The target is the flagellum biosynthesis protein FlbT from Rhodospirillales.

Target sequence: MPLKITLAPEEKIIVNGAVLANAGHPATLTVLNQAQILRGKDILTEAEATSPATRIYFVLQCLYLFPDRAEDYRRAAEGFLADYAAAAPSGTAIVATIVEQLTAGHIYQALRAARKLLAHEKEILAHVSDPA

Starting minibinder sequence: MDIFESEVNGKKIILKFPDFKGSKNKEKYEKWNRNLFRLYVLENEDFTEEEKKEILKRMEEFFKELRKR

Co-folded model of the target and the binder:
């Protein structure tokens, strides 16, 4: 099933671990086969990882992108996931789903499940005034 | 190991985290720990909303003091 992806100028996309950047005018690509894709909006920078859930997402993103370092990233992710579940019991089912995907070796599915953890955390922290 | 302790109306909360000595990332690790502690407080059903507000206020003072190190 073809997937069409429109890239804005300078927009980045990761395809099967390769980072591509559109250096020119807006372009539309058709993906003709199955591929592992992360679009620029789904990419979290290290500077954006300022909370427990964003830290988890960032490490899982690294695990997905850099399989040569998988053991270090996996160990870190498992520790951060345990910390989250201890701190926020209402998120335990989401954490369990992420852990199940990691155990099964389904790193992309673990990363997708972590987006639900981001939303869960955001709802909890919305009840706190940010320190300004 | 740094430890935050607070007691409100006879109820205690104790939160521990590793003393992070990698000074280059100190601000990032403070943000992580601050948000982690917020989760512990906000998700704790033993505290009323007023108690949570007081604990969170004390936590801000704790992180201010920690930042001076």
């Amino acid at each position: 099933m073809p997937l069409k992806i429109t890239l804005a100028p300078e927009e980045k996309i990761i395809v099967n671990g390769a980072v591509l950047a559109n250096a020119g005018h807006p372009a539309t690509l058709t993906v003709l086969n199955q591929a592992q894709i992360l679009r620029g909006k789904d990419i979290l920078t290290e500077a954006e990882a300022t909370s427990p859930a964003t830290r988890i997402y960032f490490v899982l993103q690294c695990l997905y992108l850099f399989p040569d370092r998988a053991e270090d990233y996996r160990r870190a992710a498992e520790g951060f996931l345990a910390d989250y579940a201890a701190a926020a019991p209402s998120g335990t089912a989401i954490v369990a789903t992420i852990v199940e995907q990691l155990t099964a070796g389904h790193i992309y599915q673990a990363l997708r499940a972590a987006r639900k953890l981001l939303a869960h955390e955001k709802e909890i922290l919305a009840h706190v005034s940010d320190p300004a | 190991m740094d430890i935050f302790e607070s007691e409100v109306n006879g109820k205690k909360i104790i939160l521990k985290f590793p003393d992070f000595k990698g000074s280059k990332n100190k601000e990032k690790y403070e943000k992580w720990n601050r948000n982690l502690f917020r989760l512990y407080v906000l998700e704790n059903e033993d505290f009323t909303e007023e108690e949570k507000k007081e604990i969170l206020k004390r936590m801000e003072e704790f992180f201010k003091e920690l930042r001076k190190r």

Every structure and binding outcome described here was computed, and none was measured in an experiment.

## Step 1: E49K

The mutation E49K reversed a charge on the binder's second helix, where Glu49 had no persistent contact with the target. Predicted binding was essentially unchanged. Lys49 also stayed clear of the target, which probably explains why the charge mattered little. The starting design remained the template, the best design so far and the basis for the next step.

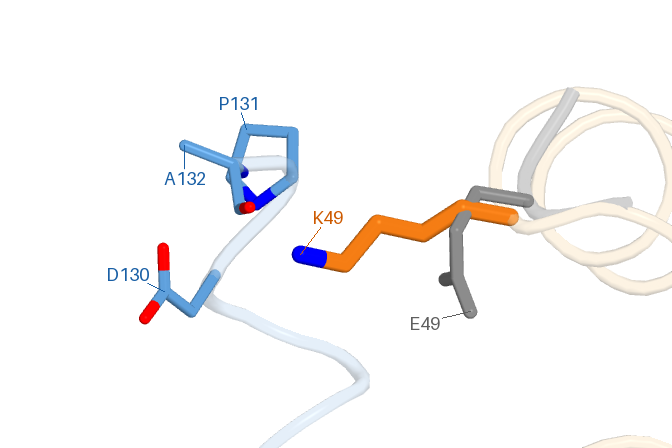
E49K near target Asp130, Pro131 and Ala132, with the old side chain gray, the new one orange and target residues blue. Throughout, dashed lines are the polar contacts of just the one model drawn; the discussion ignores those that don't recur across predictions.

## Step 2: L39A

On the binder's first helix, L39A shortened a leucine that lay among target Pro52, Tyr84, Ala87, Ala88, Ile124 and Leu125. Predicted binding was sharply reduced, and the binder could not be placed reliably. A methyl group probably left too much of this hydrophobic pocket empty.

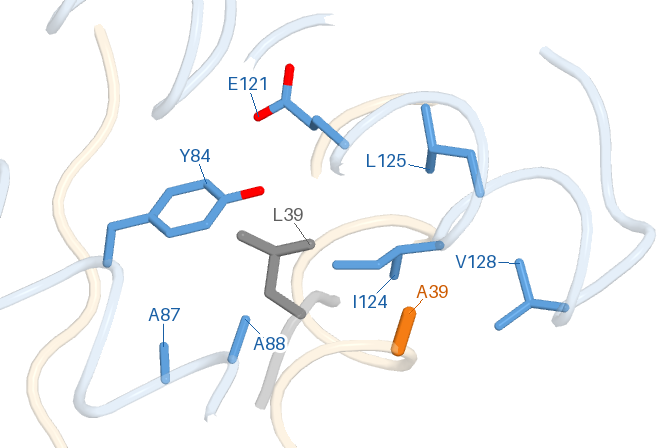
L39A with target Tyr84, Ala87, Ile124 and Leu125.

## Step 3: N35Y

Asn35, a helical turn away, hydrogen-bonded to the backbone of target Thr50 and touched Ser51 and Leu125. The calculation strongly disfavored its replacement by tyrosine and gave no dependable complex. The ring may have been too bulky for a site so close to the target's backbone.

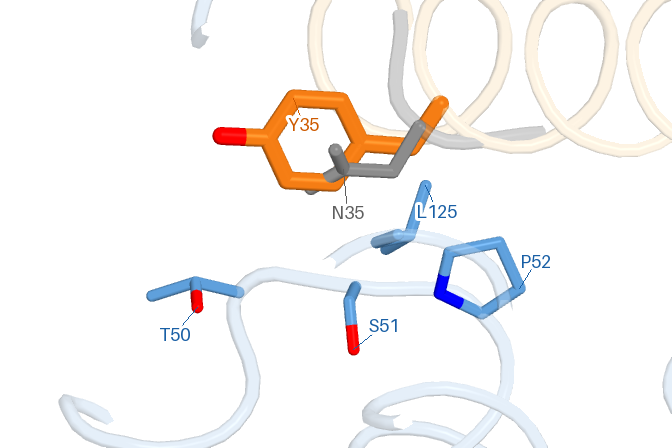
N35Y with target Thr50, Ser51, Pro52 and Leu125.

## Step 4: W32E and R38Q

Both mutations lay on the first helix. Trp32 rested against target Ala49, Thr50, Ser51 and Arg55 and hydrogen-bonded to the Ala49 backbone, while Arg38 lay against target Leu125 and Val128. Predicted binding was greatly reduced, with no trustworthy binding geometry. Losing the broad indole surface was a plausible cause, but the effects of the two mutations could not be separated.

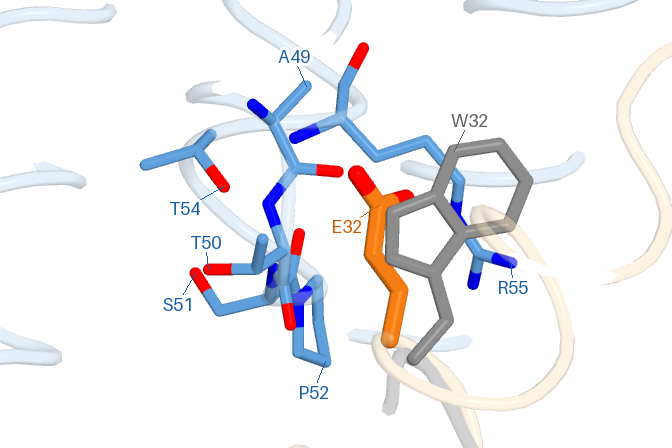
W32E, superimposed on the template's pose, with target Ala49, Thr50, Ser51 and Arg55.

## Step 5: W32Y and E49K

Here tyrosine replaced Trp32, which had met target residues 49 to 51 and Arg55, and lysine replaced the noncontacting Glu49. Predicted binding was improved, and the double mutant became the template.

Tyr32 gave up the backbone hydrogen bond and formed one with target Asp83, while its ring lay against Ser51, Pro52, Arg55 and Phe80. Binder Leu39 lost touch with target Ala88. Since E49K alone had been neutral and Lys49 still touched nothing, the gain most likely came from tyrosine, which can cover a nonpolar surface and donate a hydrogen bond at its tip.

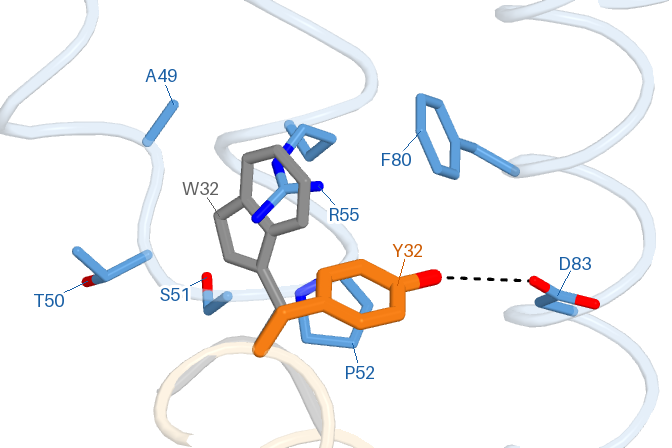
W32Y with target Pro52, Arg55, Phe80 and Asp83.

## Step 6: K31R and Y32R

Arginines replaced binder Lys31, which touched target Thr50, and Tyr32, which joined the Pro52 and Phe80 surface to Asp83. This pair was heavily disfavored by the calculation, and the binder's position became uncertain. Arg32 might have paired with Asp83, but it also removed the ring and brought positive charge near target Arg55. Neither mutation was tested alone.

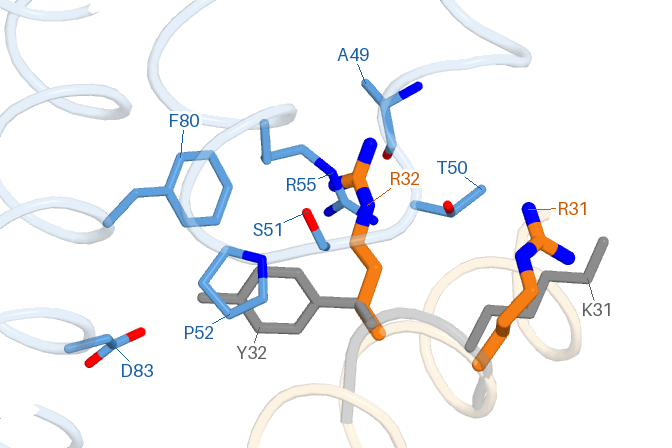
K31R and Y32R, superimposed on the template's pose, with target Thr50, Arg55 and Asp83.

## Step 7: K28Q

K28Q removed the charge from a first-helix lysine that formed a salt bridge with target Glu46. The calculation showed no appreciable change in binding, so the template was kept. Gln28 hydrogen-bonded to the backbone of target Ala47 instead. Either this compensated, or the salt bridge had contributed little, as is common for ion pairs exposed to water.

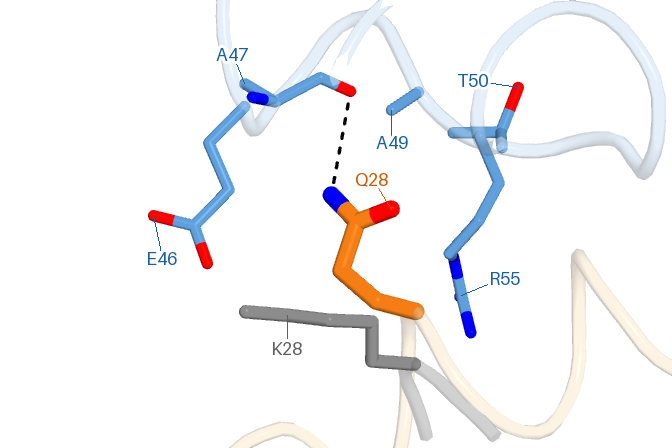
K28Q with target Glu46, Ala47 and Arg55.

## Step 8: Y32N and L39I

Y32N removed the ring and its hydrogen bond to target Asp83. L39I moved the branch point of the side chain lying among target Pro52, Tyr84, Ala87, Ile124 and Leu125. Together they reduced predicted binding.

Asn32 hydrogen-bonded to the target backbone at residues 49 to 51 but did not reach Phe80 or Asp83. Ile39 gained target Ala88 and Glu121 and lost Tyr84. The new contacts apparently did not repay the lost ones, although either mutation could have been responsible.

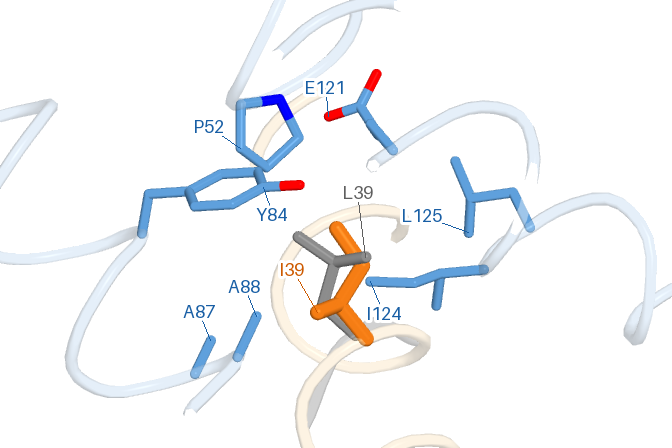
L39I with target Pro52, Tyr84, Ala88 and Ile124.

## Step 9: N33Y

N33Y placed a ring at a first-helix position where asparagine had no lasting contact with the target. The calculation favored the mutation, and it was carried into the template. Tyr33 made no lasting contact either, but binder Leu36 now touched target Ala87, and binder Leu56 touched target Val128. The contacts did not explain the gain directly; the tyrosine may have steadied the binder's own fold.

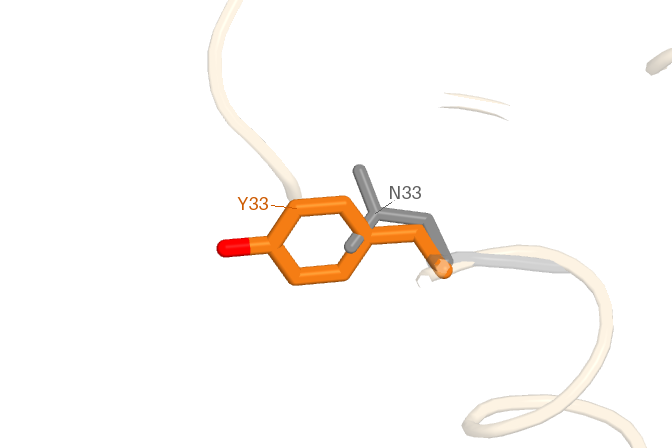
N33Y, with no target residue close enough to be drawn.

## Step 10: Y32H

Histidine offered a smaller polar ring in place of Tyr32, which touched target Ser51, Pro52, Arg55 and Phe80 and hydrogen-bonded to Asp83. Predicted binding was reduced. His32 kept Pro52 and formed hydrogen bonds with Arg55 and, through its backbone, Thr50, but it lost Phe80 and Asp83. It was probably too short to span the site as tyrosine had.

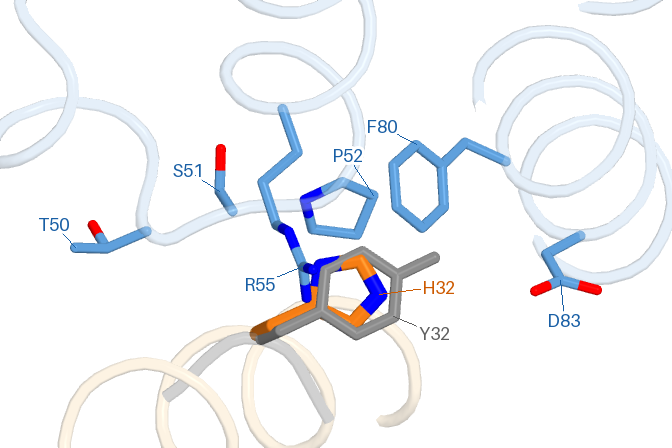
Y32H with target Thr50, Arg55, Phe80 and Asp83.

## Step 11: N35L

N35L substituted a nonpolar side chain of similar size for the asparagine that hydrogen-bonded to the target Thr50 backbone and touched Ser51. Predicted binding was improved, making this variant the template.

Leu35 lost the hydrogen bond but lay against both Ser51 and Pro52. Binder Leu39 traded target Ala87 for Glu121, and binder Tyr40 left target Ala86. Covering the proline was evidently worth more than the polar contact, and leucine seemed compact enough to fit where tyrosine had not.

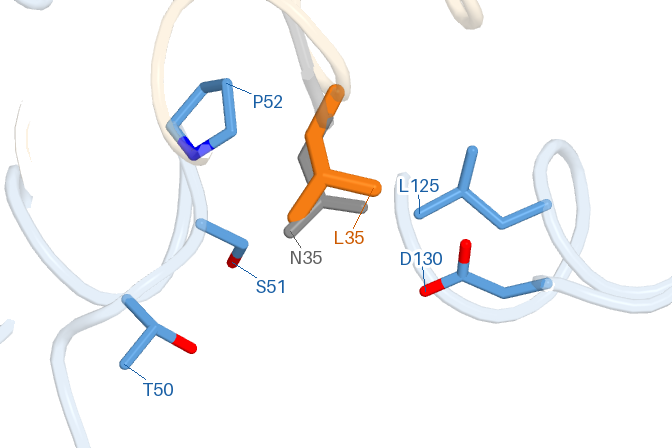
N35L with target Thr50, Ser51, Pro52 and Leu125.

## Step 12: Y32L and E43V

Aliphatic residues replaced Tyr32, the partner of target Pro52, Arg55, Phe80 and Asp83, and Glu43, farther along the first helix. Glu43 lay against target Ala88, Pro89 and Ile124 and hydrogen-bonded to both the backbone and side chain of Ser90. The result was a large reduction in predicted binding, without a credible docked arrangement. Neither new side chain could form hydrogen bonds, so either loss, or both, may have been decisive.

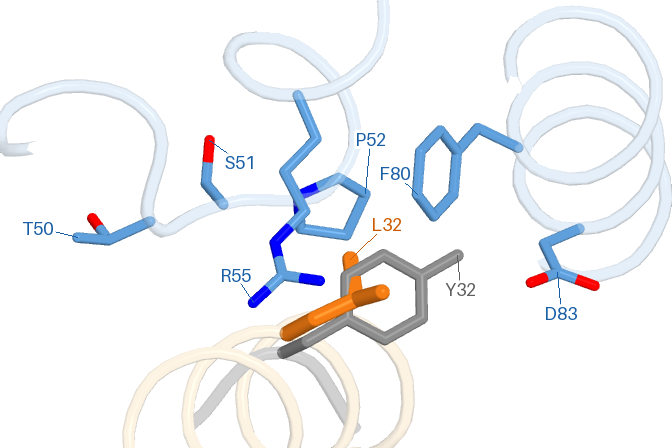
Y32L, superimposed on the template's pose, with target Pro52, Arg55, Phe80 and Asp83.

## Step 13: L42F

L42F enlarged a first-helix residue resting on target Ile124, Leu125 and Val128. The mutation was disfavored by the calculation. Phe42 kept Ile124 and Val128 but exchanged Leu125 for His127, and binder Leu35 lost target Pro52. The larger ring may have nudged the helix away from its best fit.

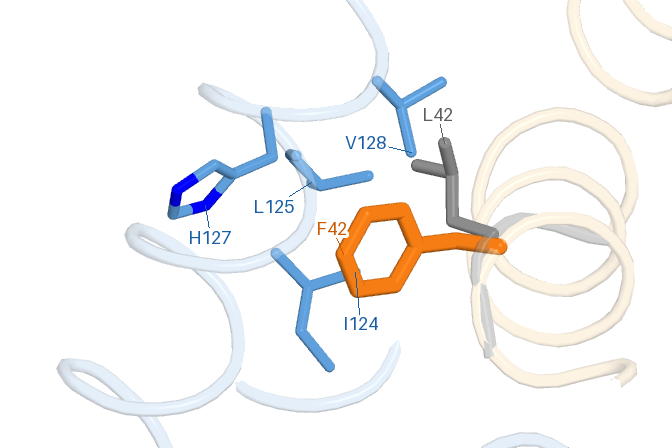
L42F with target Ile124, Leu125, His127 and Val128.

## Step 14: Y32F

Y32F removed only the hydroxyl of Tyr32, the group that hydrogen-bonded to target Asp83 while the ring met Pro52, Arg55 and Phe80. Predicted binding was greatly reduced.

Phe32 still touched those three residues, along with Ser51, but no longer engaged Asp83, and binder Leu35 slipped off Pro52. This was the clearest sign that a ring alone did not suffice. Tryptophan and histidine had each made a hydrogen bond of their own, which may be why they were better tolerated.

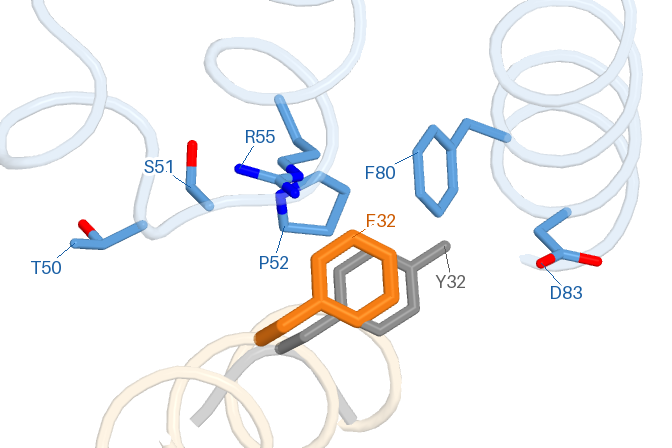
Y32F with target Pro52, Arg55, Phe80 and Asp83.

## Step 15: K31M

Methionine, similar in shape but uncharged, replaced the Lys31 that leaned on target Thr50. Predicted binding stayed about the same, and the mutation was not retained. Met31 touched Thr50 too, suggesting that this contact depended on the body of the side chain and had little need of its charge.

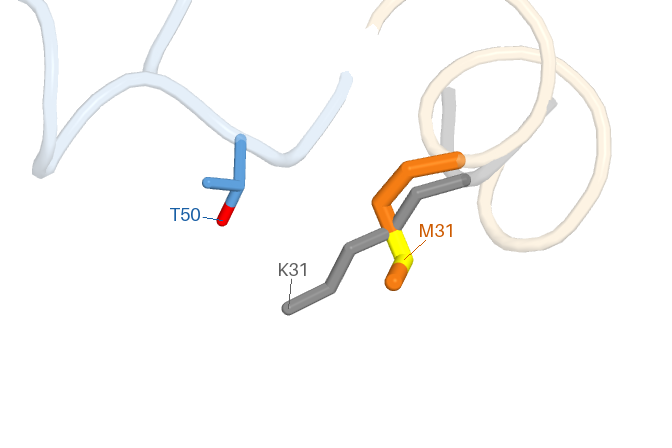
K31M with target Thr50.

## Step 16: E43N

E43N shortened and neutralized the glutamate that hydrogen-bonded to target Ser90 and lay along Ala88, Pro89 and Ile124. The calculation strongly disfavored it. Asn43 kept the hydrogen bonds to Ser90 and, of its neighbors, lost only Pro89, a small change for so large an effect. A carboxylate generally accepts hydrogen bonds more strongly than an amide, so both charge and reach may have mattered.

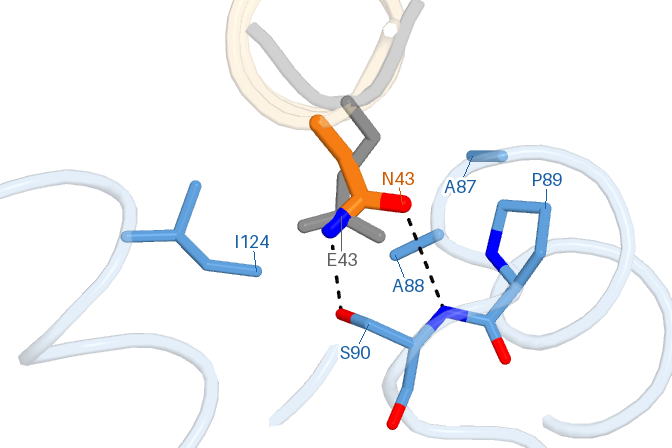
E43N with target Ala88, Pro89, Ser90 and Ile124.

## Step 17: Y32K and E60I

Lysine replaced Tyr32 in its site beside target Phe80 and Asp83, and isoleucine replaced Glu60, a second-helix residue with no regular target contact in this template. Predicted binding was severely reduced, and no well-defined complex emerged. Loss of the tyrosine was the likelier cause, given the single mutations at that position, but E60I was not tested separately.

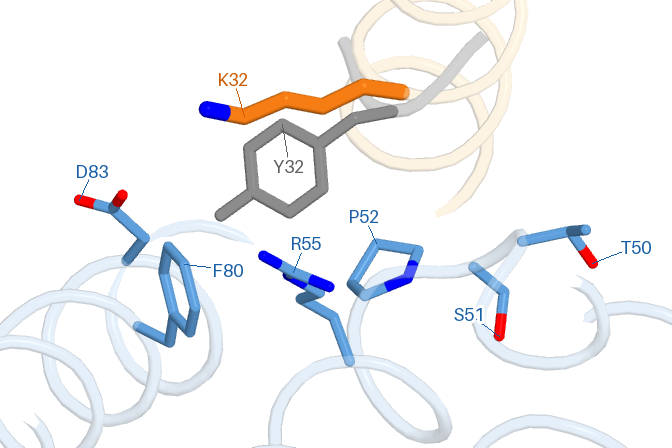
Y32K with target Pro52, Arg55, Phe80 and Asp83.

## Step 18: L35F and L39A

This step enlarged Leu35, which lay on target Ser51 and Pro52, and shortened Leu39, which met target Pro52, Tyr84, Glu121, Ile124 and Leu125. The combination was strongly disfavored by the calculation, leaving the binding mode unresolved. L39A had been very damaging on its own, and extra bulk a turn away evidently did not make up for it.

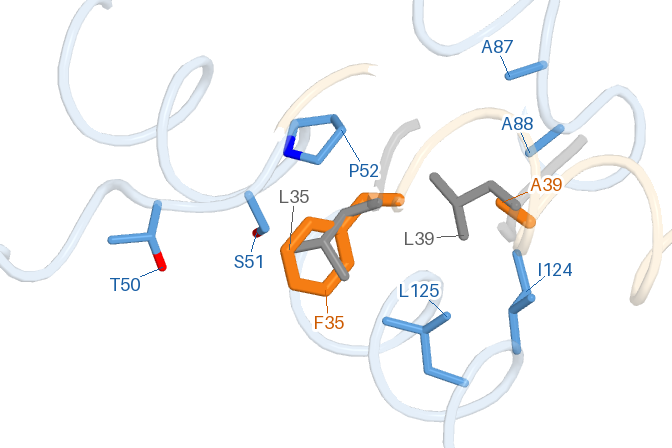
L35F and L39A with target Ser51, Pro52, Ile124 and Leu125.

## Step 19: Y32H and L35R

Histidine replaced Tyr32, the partner of target Phe80 and Asp83, and arginine replaced Leu35, which covered Ser51 and Pro52. Predicted binding was much reduced, and the binder found no convincing position. Y32H alone had cost less, so Arg35 probably added to the damage by bringing a long, charged side chain into a confined site.

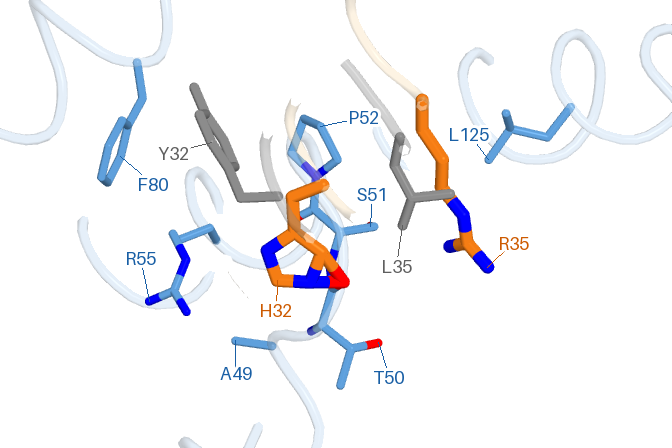
Y32H and L35R with target Ser51, Pro52, Arg55 and Phe80.

## What the predictions favor for FlbT

The best design was the template from step 11, carrying W32Y, N33Y, N35L and the apparently neutral E49K. Its predicted binding was greatly improved over the start, and its interface was modelled with confidence.

Final sequence: MDIFESEVNGKKIILKFPDFKGSKNKEKYEKYYRLLFRLYVLENEDFTKEEKKEILKRMEEFFKELRKR

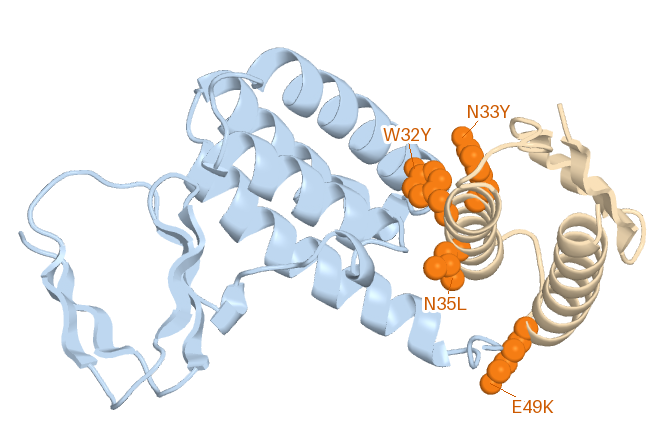
The final complex, with the target pale blue, the binder pale orange and the side chains that differ from the start as orange spheres.

The binder's first helix carried the interface. The predictions favored leucines at its center: Leu35 against target Ser51 and Pro52, Leu39 in the pocket lined by Pro52, Tyr84, Ile124 and Leu125, and Leu42 on Ile124, Leu125 and Val128. Hydrogen bonds flanked this core, with binder Tyr32 reaching past target Phe80 to Asp83 and binder Glu43 meeting target Ser90. Tyrosine was also favored at binder position 33, apparently indirectly, whereas positions 28, 31 and 49 tolerated changes of charge.

The predictions argued against removing the hydroxyl at binder position 32, shrinking Leu39, placing large rings at 35 or 42, and shortening and neutralizing Glu43. What they favored was a closely fitted aliphatic center, flanked by polar side chains long enough to reach their partners on the target.